# Nanobody changes against a Marinobacterium YqcC-like protein

An arginine set among helical leucines marked the modelled binding site on this YqcC-like domain-containing protein from Marinobacterium, offering both a charged tip and a long hydrocarbon stem. All structures and binding effects here came from computation, and none was measured.

Target sequence: MTPAQQILPILMDIEREMRALELWSESMPDAEALMSQQPFCIDTLDFHEWVQWLLLPRLQHIVLEQLPLPESCSVAPMAEEAFKQISDDTGCLLQLLEELDRAVTDAS

Starting nanobody: EVQLVESGGGVVQPGRSLRLSCAASGFTLVNYRMHWVRQAPGKGLEWIGNILLPWLTKYNPSLKSLVTISRDDSTNTLYLQMNSLRAEDTAIYYCAKDERDGFTSSGDGGPAYWGKGTLVTVSS

In silico complex, binder last:
């Protein structure tokens, strides 16, 4: 499997799950918020906003343009912490992010 | 290892435009925030701007109307377009790789790995 064949379905599943959990917005945050120097933009964005507007678009760009993947991806530990504050069951979304971390790291 | 090589500098007349290039090797540009910084003779470092993704750039407000940062991820090359050059734009221009990317823990942030620079002289 190419990286695109492996990773793109995971990105699509993450979006689908985030929409189902009502963690998907049509309104893009300000560029200053997206350009935060803090990890995961923790000072300016909720974690799910970071996933929607930075993580997914960056990986999609990388895969569709056939660019080298990052050497490692470790998003799931932060997701597990951030999702403790969400009352809905986020288990499926967390599993998808764990799968994404593995797929990116293994393909790099 | 990590190498950044700036080019495209030289002597230009006031009012002209110039595009600088920064060839990167040893890492992939798309995974890192990249900066342009300049240093005029006898002055300190002046941050020009950075690029995180092709659609996410930030500029020094005093230079925002004069510069554009872009990159070609397929050739691993960063660009600085400068327009309406003035004598005060005479400087050594550096590209720099940020210390952290968006996938890992932060450091303090800001430019950490630098090229040797390319001199731009704006003179009639």
């Amino acid at each position: 499997m190419t990286p695109a064949q492996q990773i793109l379905p995971i990105l699509m599943d993450i979006e689908r799950e985030m929409r189902a959990l009502e963690l998907w917005s049509e309104s893009m945050p300000d560029a200053e918020a997206l350009m935060s120097q803090q990890p995961f933009c923790i000072d300016t964005l909720d974690f799910h906003e970071w996933v929607q507007w930075l993580l997914l678009p960056r990986l999609q760009h990388i895969v569709l343009e056939q660019l080298p993947l990052p050497e490692s991806c470790s998003v799931a530990p932060m997701a597990e912490e951030a999702f403790k504050q969400i009352s809905d069951d986020t288990g499926c979304l967390l599993q998808l992010l764990e799968e994404l971390d593995r797929a990116v790291t293994d393909a790099s | 290892e990590v190498q950044l090589v700036e080019s495209g500098g030289g002597v230009v007349q006031p009012g002209r435009s110039l595009r600088l290039s920064c060839a990167a090797s040893g890492f992939t540009l798309v995974n890192y925030r990249m900066h342009w910084v300049r240093q005029a003779p006898g002055k300190g470092l002046e941050w020009i701007g950075n690029i995180l993704l092709p659609w996410l750039t930030k500029y020094n407000p005093s230079l925002k109307s004069l510069v554009t940062i872009s990159r070609d991820d397929s050739t691993n090359t960063l660009y600085l377009q400068m327009n309406s050059l003035r004598a005060e734009d005479t400087a050594i221009y550096y590209c720099a790789k940020d210390e952290r990317d968006g996938f890992t823990s932060s450091g303090d942030g800001g430019p950490a790995y630098w090229g040797k620079g390319t001199l731009v002289t704006v003179s009639s």

Numbering ran sequentially along each chain, not by an antibody scheme. The arginine was target R58, initially contacted by binder L53 in CDR2 and F103 in CDR3. CDR1 lay against target I62, L67, P68 and P70, while CDR2 also covered target L34, M35, P57 and H61. Each design was made from, and compared with, the best so far, called the baseline.

## Design 1: P54L

P54L in CDR2 was predicted to impair binding severely. The proline had only grazed target H61, yet with leucine the nanobody could not be placed reliably. Proline restricts the backbone, so its value probably lay in shaping the loop.

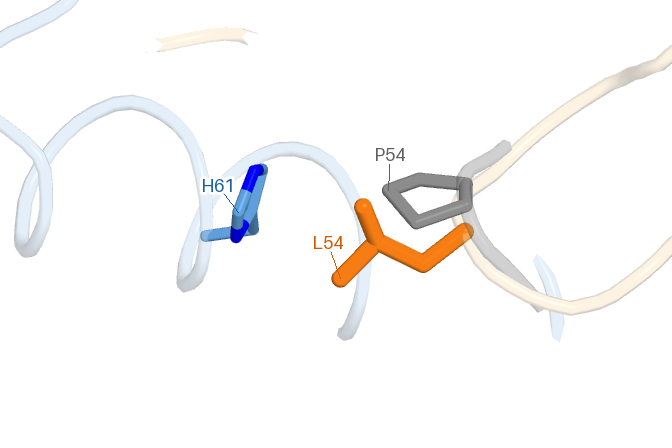
P54L near target H61, with the old side chain gray, the new one orange and target residues blue. In every panel, a dashed line is a polar contact in that particular model; the text follows the consensus of the predictions, so the two can differ.

## Design 2: L53D

L53D in CDR2 came out behind in the prediction. Leucine had rested against target R58, and aspartate formed a salt bridge with it instead, while binder K58 gained another with target E32. The charge pairs apparently did not repay the lost packing and the cost of removing water from a carboxylate.

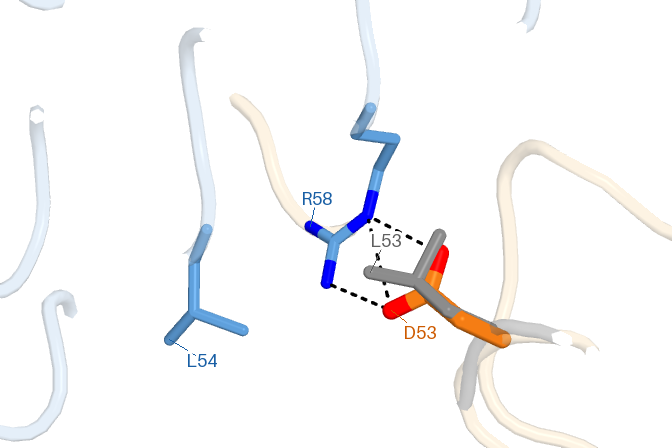
L53D with target L54 and R58.

## Design 3: N50W

N50W in CDR2 was expected to reduce affinity sharply. Asparagine had lightly touched target M35 and Q37, and the tryptophan variant had no dependable docked structure. There may have been no room for so large a ring.

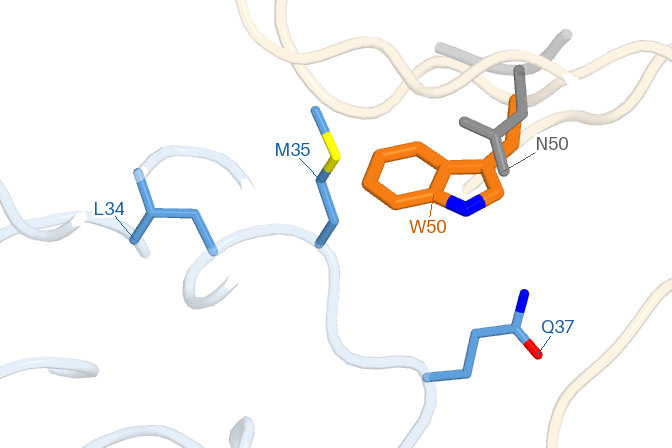
N50W with target L34, M35 and Q37.

## Design 4: F103G

The prediction put F103G, in CDR3, behind the baseline. Phenylalanine had nestled among target L55, R58, L59, P70 and C73. With glycine the binding arrangement became uncertain, suggesting that the ring anchored the loop in this largely nonpolar patch.

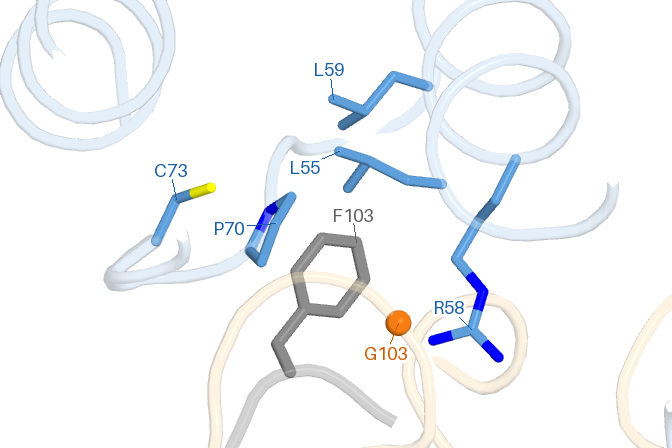
F103G, laid onto the earlier design's pose, with target L55, R58, L59, P70 and C73.

## Design 5: R33Q+R100N+G102F

R33Q+R100N+G102F was predicted to improve binding and became the baseline. In CDR3, G102 had scarcely reached target R58, whereas F102 packed against target W50, L54, L55 and R58. Nearby, N100 brushed target Q37, where R100 had lacked a steady partner. In CDR1, Q33 gave up the arginine's hydrogen bonds to the backbone of target M35 and S36. Binder V30 also gained a backbone hydrogen bond to target R58. The new aromatic packing was a plausible contributor, but this design could not separate the changes.

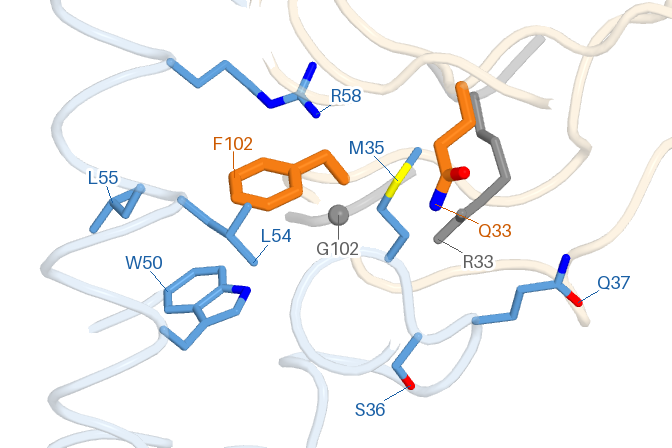
G102F and R33Q with target M35, S36, Q37, W50, L54, L55 and R58.

## Design 6: S105G

S105G in CDR3 came out ahead in the prediction and was kept. Serine had leaned on target F40, while glycine only skimmed P39 and F40, and binder G110 lost its backbone hydrogen bond to target Q37. These losses did not explain the gain; glycine may have allowed a more comfortable turn.

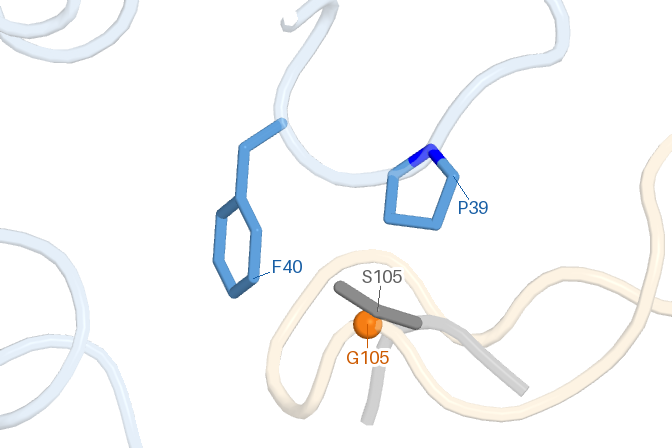
S105G beside target P39 and F40.

## Design 7: F102G

The CDR3 reversion F102G was expected to reduce affinity. Packing against target W50, L54, L55 and R58 dwindled to faint contact with W50 and R58, and binder K58 lost its salt bridge to target E32. With Q33 and N100 still present, this isolated a contribution from the phenylalanine, probably through burial of nonpolar surface.

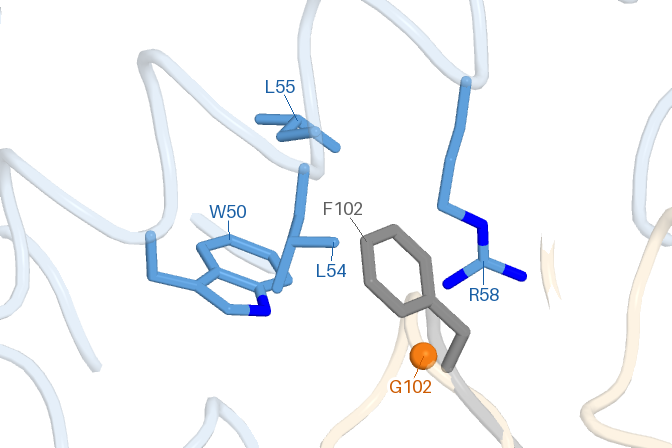
F102G with target W50, L54, L55 and R58.

## Design 8: Q33Y

Q33Y in CDR1 fell far behind in the prediction. Tyrosine kept glutamine's hydrogen bond to the backbone of target S36 and added packing against M35, while binder N100 gained a hydrogen bond to the backbone of target Q37. The contacts did not account for the setback.

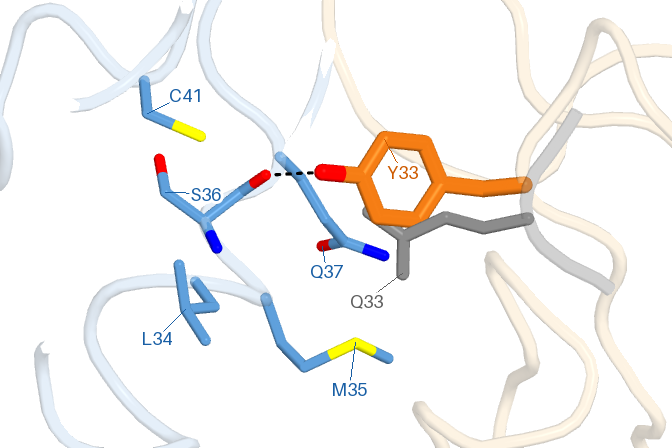
Q33Y with target L34, M35, S36, Q37 and C41.

## Design 9: L56I

L56I in CDR2 left predicted binding about unchanged, and leucine stayed. Both isomers lay against target L34 and M35, with isoleucine reaching M28 in place of A31. This nonpolar patch seemed to accept either branching pattern.

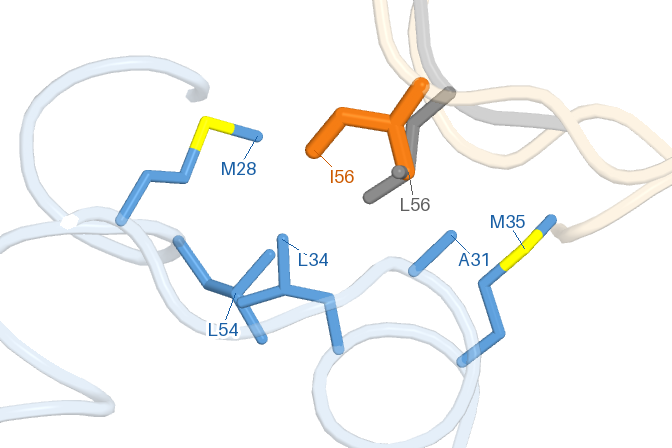
L56I with target M28, A31, L34, M35 and L54.

## Design 10: Q33L+T57M+G105W

Together, Q33L+T57M+G105W were predicted to impair binding greatly. In CDR1, L33 lost the hydrogen bond to the backbone of target S36, and in CDR2, M57 remained marginal near target M35. In CDR3, W105 packed against target P39 and F40, which glycine had hardly reached. The lost bond or the added bulk might have mattered, but no single change could be blamed.

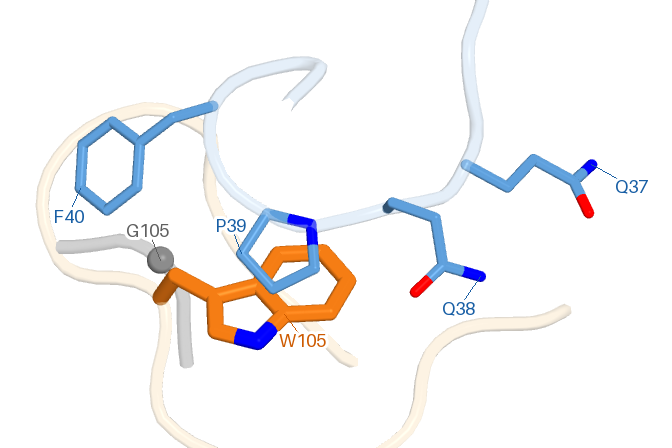
G105W with target Q37, Q38, P39 and F40.

## Design 11: Q33H+F102D+F103M

Q33H+F102D+F103M came out behind in the prediction. Binder H33 exchanged the hydrogen bond to target S36 for packing against M35. In CDR3, D102 replaced broad aromatic packing with a salt bridge to target R58, and M103 kept much of the phenylalanine's footprint but lost target R58 and I62. As with L53D, pairing a charge with the arginine accompanied a decline, although the cause here was not isolated.

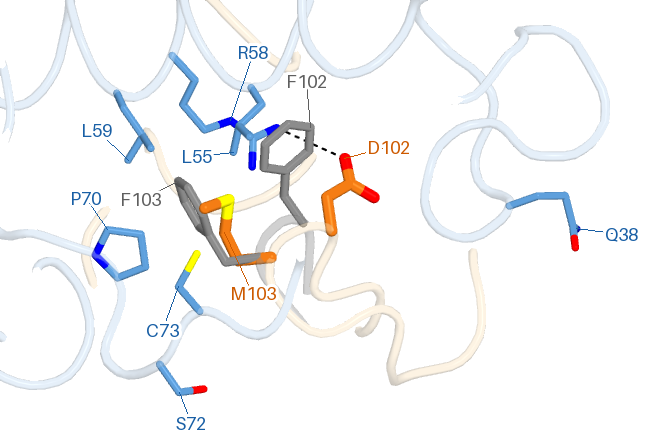
F103M and F102D with target Q38, L55, R58, L59, P70, S72 and C73.

## Design 12: W55E

Reduced affinity was expected from W55E in CDR2. Tryptophan had lain against target H61, whereas glutamate found no lasting partner. Binder T28, V30 and L53 also lost their packing against target P68, L67 and R58, respectively, so the ring may have helped seat both CDR1 and CDR2.

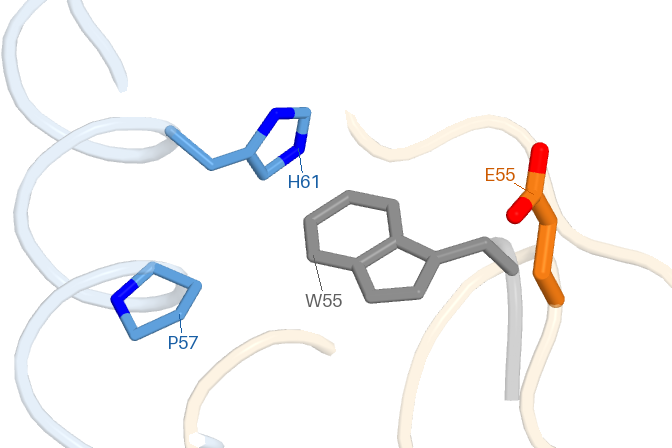
W55E beside target P57 and H61.

## Design 13: E99G

E99G in CDR3 was expected to enhance affinity and was carried forward. Neither residue made steady contact with the target. Binder L52 gained packing against target L54, while binder R71 came near target R58, a potentially repulsive pairing. The benefit was presumably indirect, through loop shape or the removal of a charge.

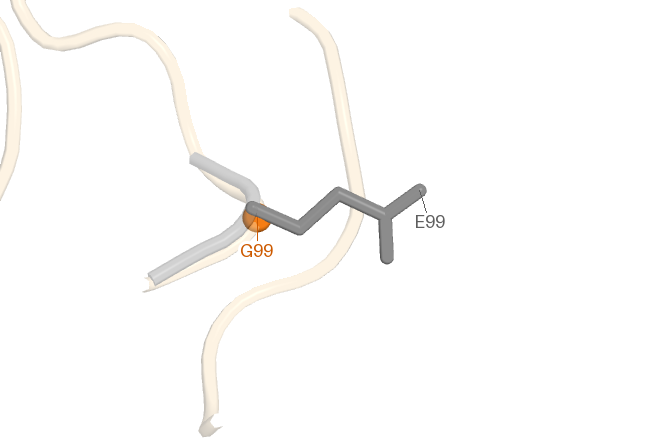
E99G, with no target residue close enough to be drawn.

## Design 14: G105P

G105P in CDR3 moved ahead in the prediction and became the baseline. Proline turned glycine's glancing contact with target P39 and F40 into packing, and binder G109 gained a backbone-to-backbone hydrogen bond with target Q37. Some packing by binder N31, L52 and L56 was lost. Glycine and proline both suit turns, which could explain why each advanced this position, with proline adding a compact nonpolar surface.

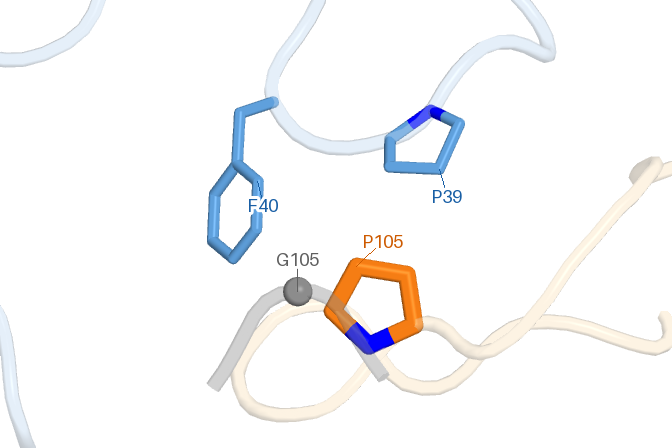
G105P beside target P39 and F40.

## Design 15: P54T

P54T in CDR2 was predicted to impair binding heavily. Proline by now packed against target H61, but threonine held no stable contact, and neighboring binder W55 came away from target P57 and H61. Together with P54L, this suggested that the proline held the loop in a shape that presented the tryptophan.

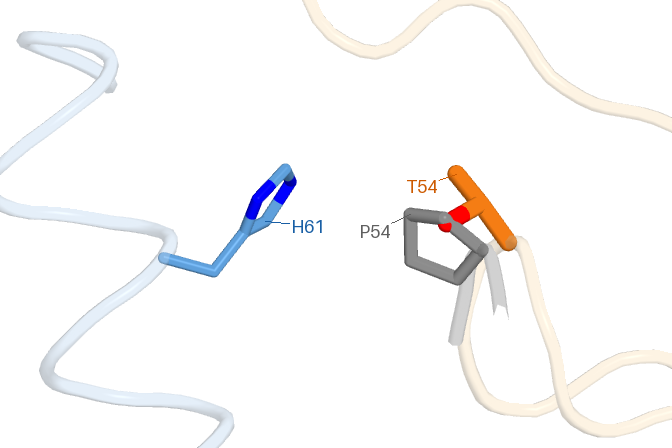
P54T near target H61.

## Design 16: V30M+W55L+F102Q

The prediction placed V30M+W55L+F102Q far behind. In the baseline, binder V30 had packed against target I62 and L67 and hydrogen-bonded through its backbone to R58. Binder W55 had covered target P57 and H61, and binder F102 the patch around target W50. With every CDR altered, no trustworthy complex emerged, and the loss could not be apportioned.

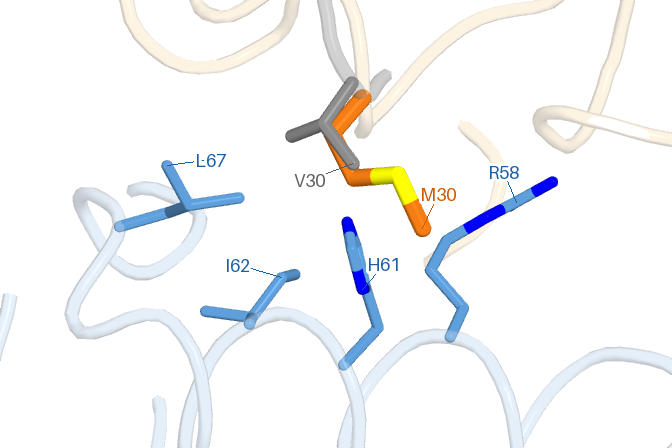
V30M with target R58, H61, I62 and L67.

## Design 17: I51W

I51W in CDR2 was expected to reduce affinity greatly. Both side chains only grazed target M35, but binder W55 lost its packing against target H61, even as binder N31, L52 and L56 regained contacts. The larger residue may have distorted the loop.

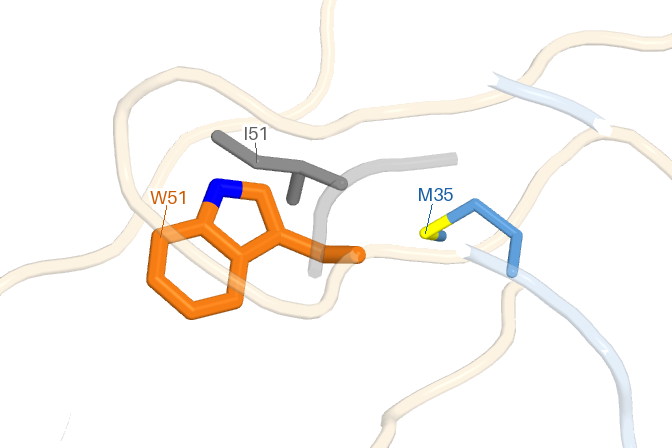
I51W near target M35.

## Design 18: F102L

Strongly impaired binding was predicted for F102L in CDR3. Leucine retained packing against target R58 but not W50, L54 or L55, and binder W55 lost target P57. Hydrophobicity alone seemed insufficient here: as the glycine reversion had also suggested, the patch appeared to need the ring's reach and flat face.

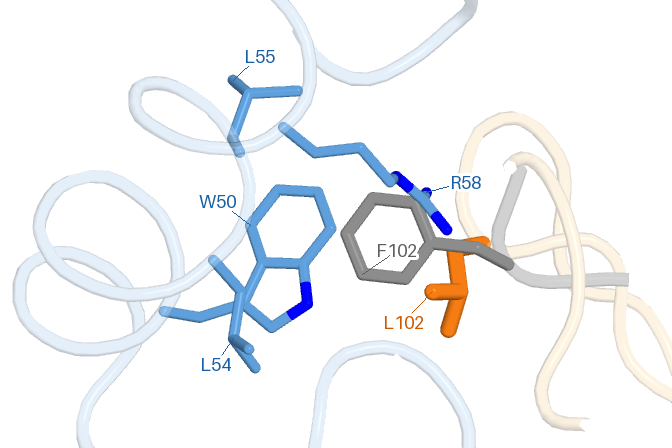
F102L with target W50, L54, L55 and R58.

## Design 19: T28A+T57I+G109L

T28A+T57I+G109L came out far behind in the prediction. In CDR1, A28 still rested on target P68, and in CDR2, I57 stayed peripheral near target M35. In CDR3, L109 lost glycine's backbone hydrogen bond with target Q37 and merely brushed Q37, Q38 and P39. That bond may have required a geometry accessible to glycine, although G109L was not tested alone.

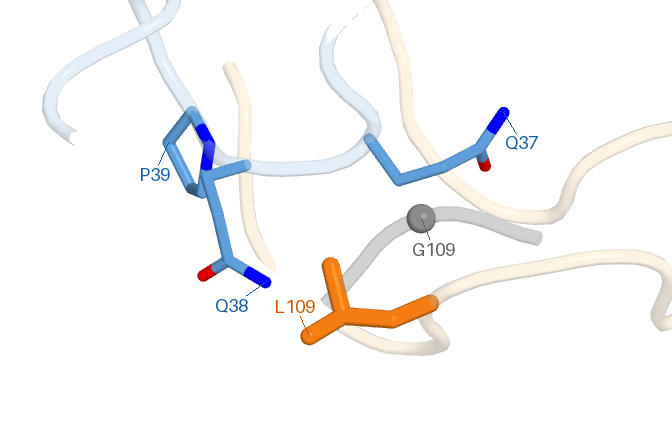
G109L, with the old binder laid onto the new pose, beside target Q37, Q38 and P39.

## The resulting nanobody

Design 14 was the overall best. It carried R33Q+E99G+R100N+G102F+S105P relative to the start, came out far ahead of it in the prediction, and had a confidently modelled interface.

Final sequence: EVQLVESGGGVVQPGRSLRLSCAASGFTLVNYQMHWVRQAPGKGLEWIGNILLPWLTKYNPSLKSLVTISRDDSTNTLYLQMNSLRAEDTAIYYCAKDGNDFFTPSGDGGPAYWGKGTLVTVSS

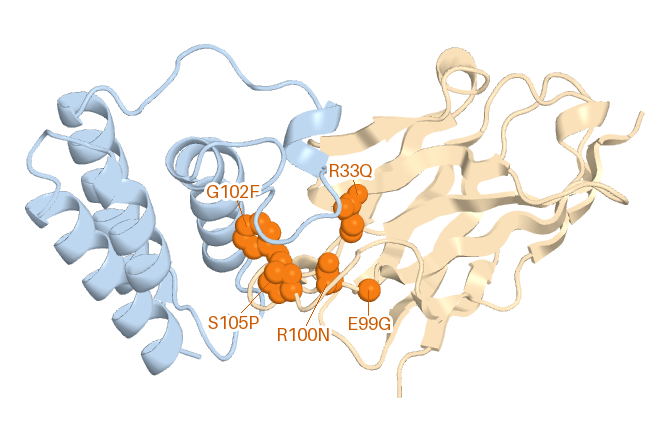
The whole final complex, with the target pale blue, the binder pale orange and side chains that differ from the start as orange spheres.

## What this target wants from a binder

The predictions favored nonpolar packing around target R58. Phenylalanine at binder 102 covered target W50, L54, L55 and R58, while another at 103 covered target R58, L59, I62 and P70. Binder L53 also lay against the arginine, and binder V30 offered it a backbone hydrogen bond while packing against target I62 and L67.

In CDR2, they favored P54 and W55 beside target H61, which also hydrogen-bonded to binder framework D73, and either leucine or isoleucine at binder 56 against target L34. In CDR3, they favored glycine at 99, proline at 105 against target P39 and F40, and, less certainly, glycine at 109 beside target Q37.

The predictions disfavored trading packing for acidic side chains at binder 53, 55 and probably 102, even where a salt bridge formed. They also disfavored shrinking either CDR3 phenylalanine, replacing binder P54, and placing large aromatics at binder 33, 50 or 51.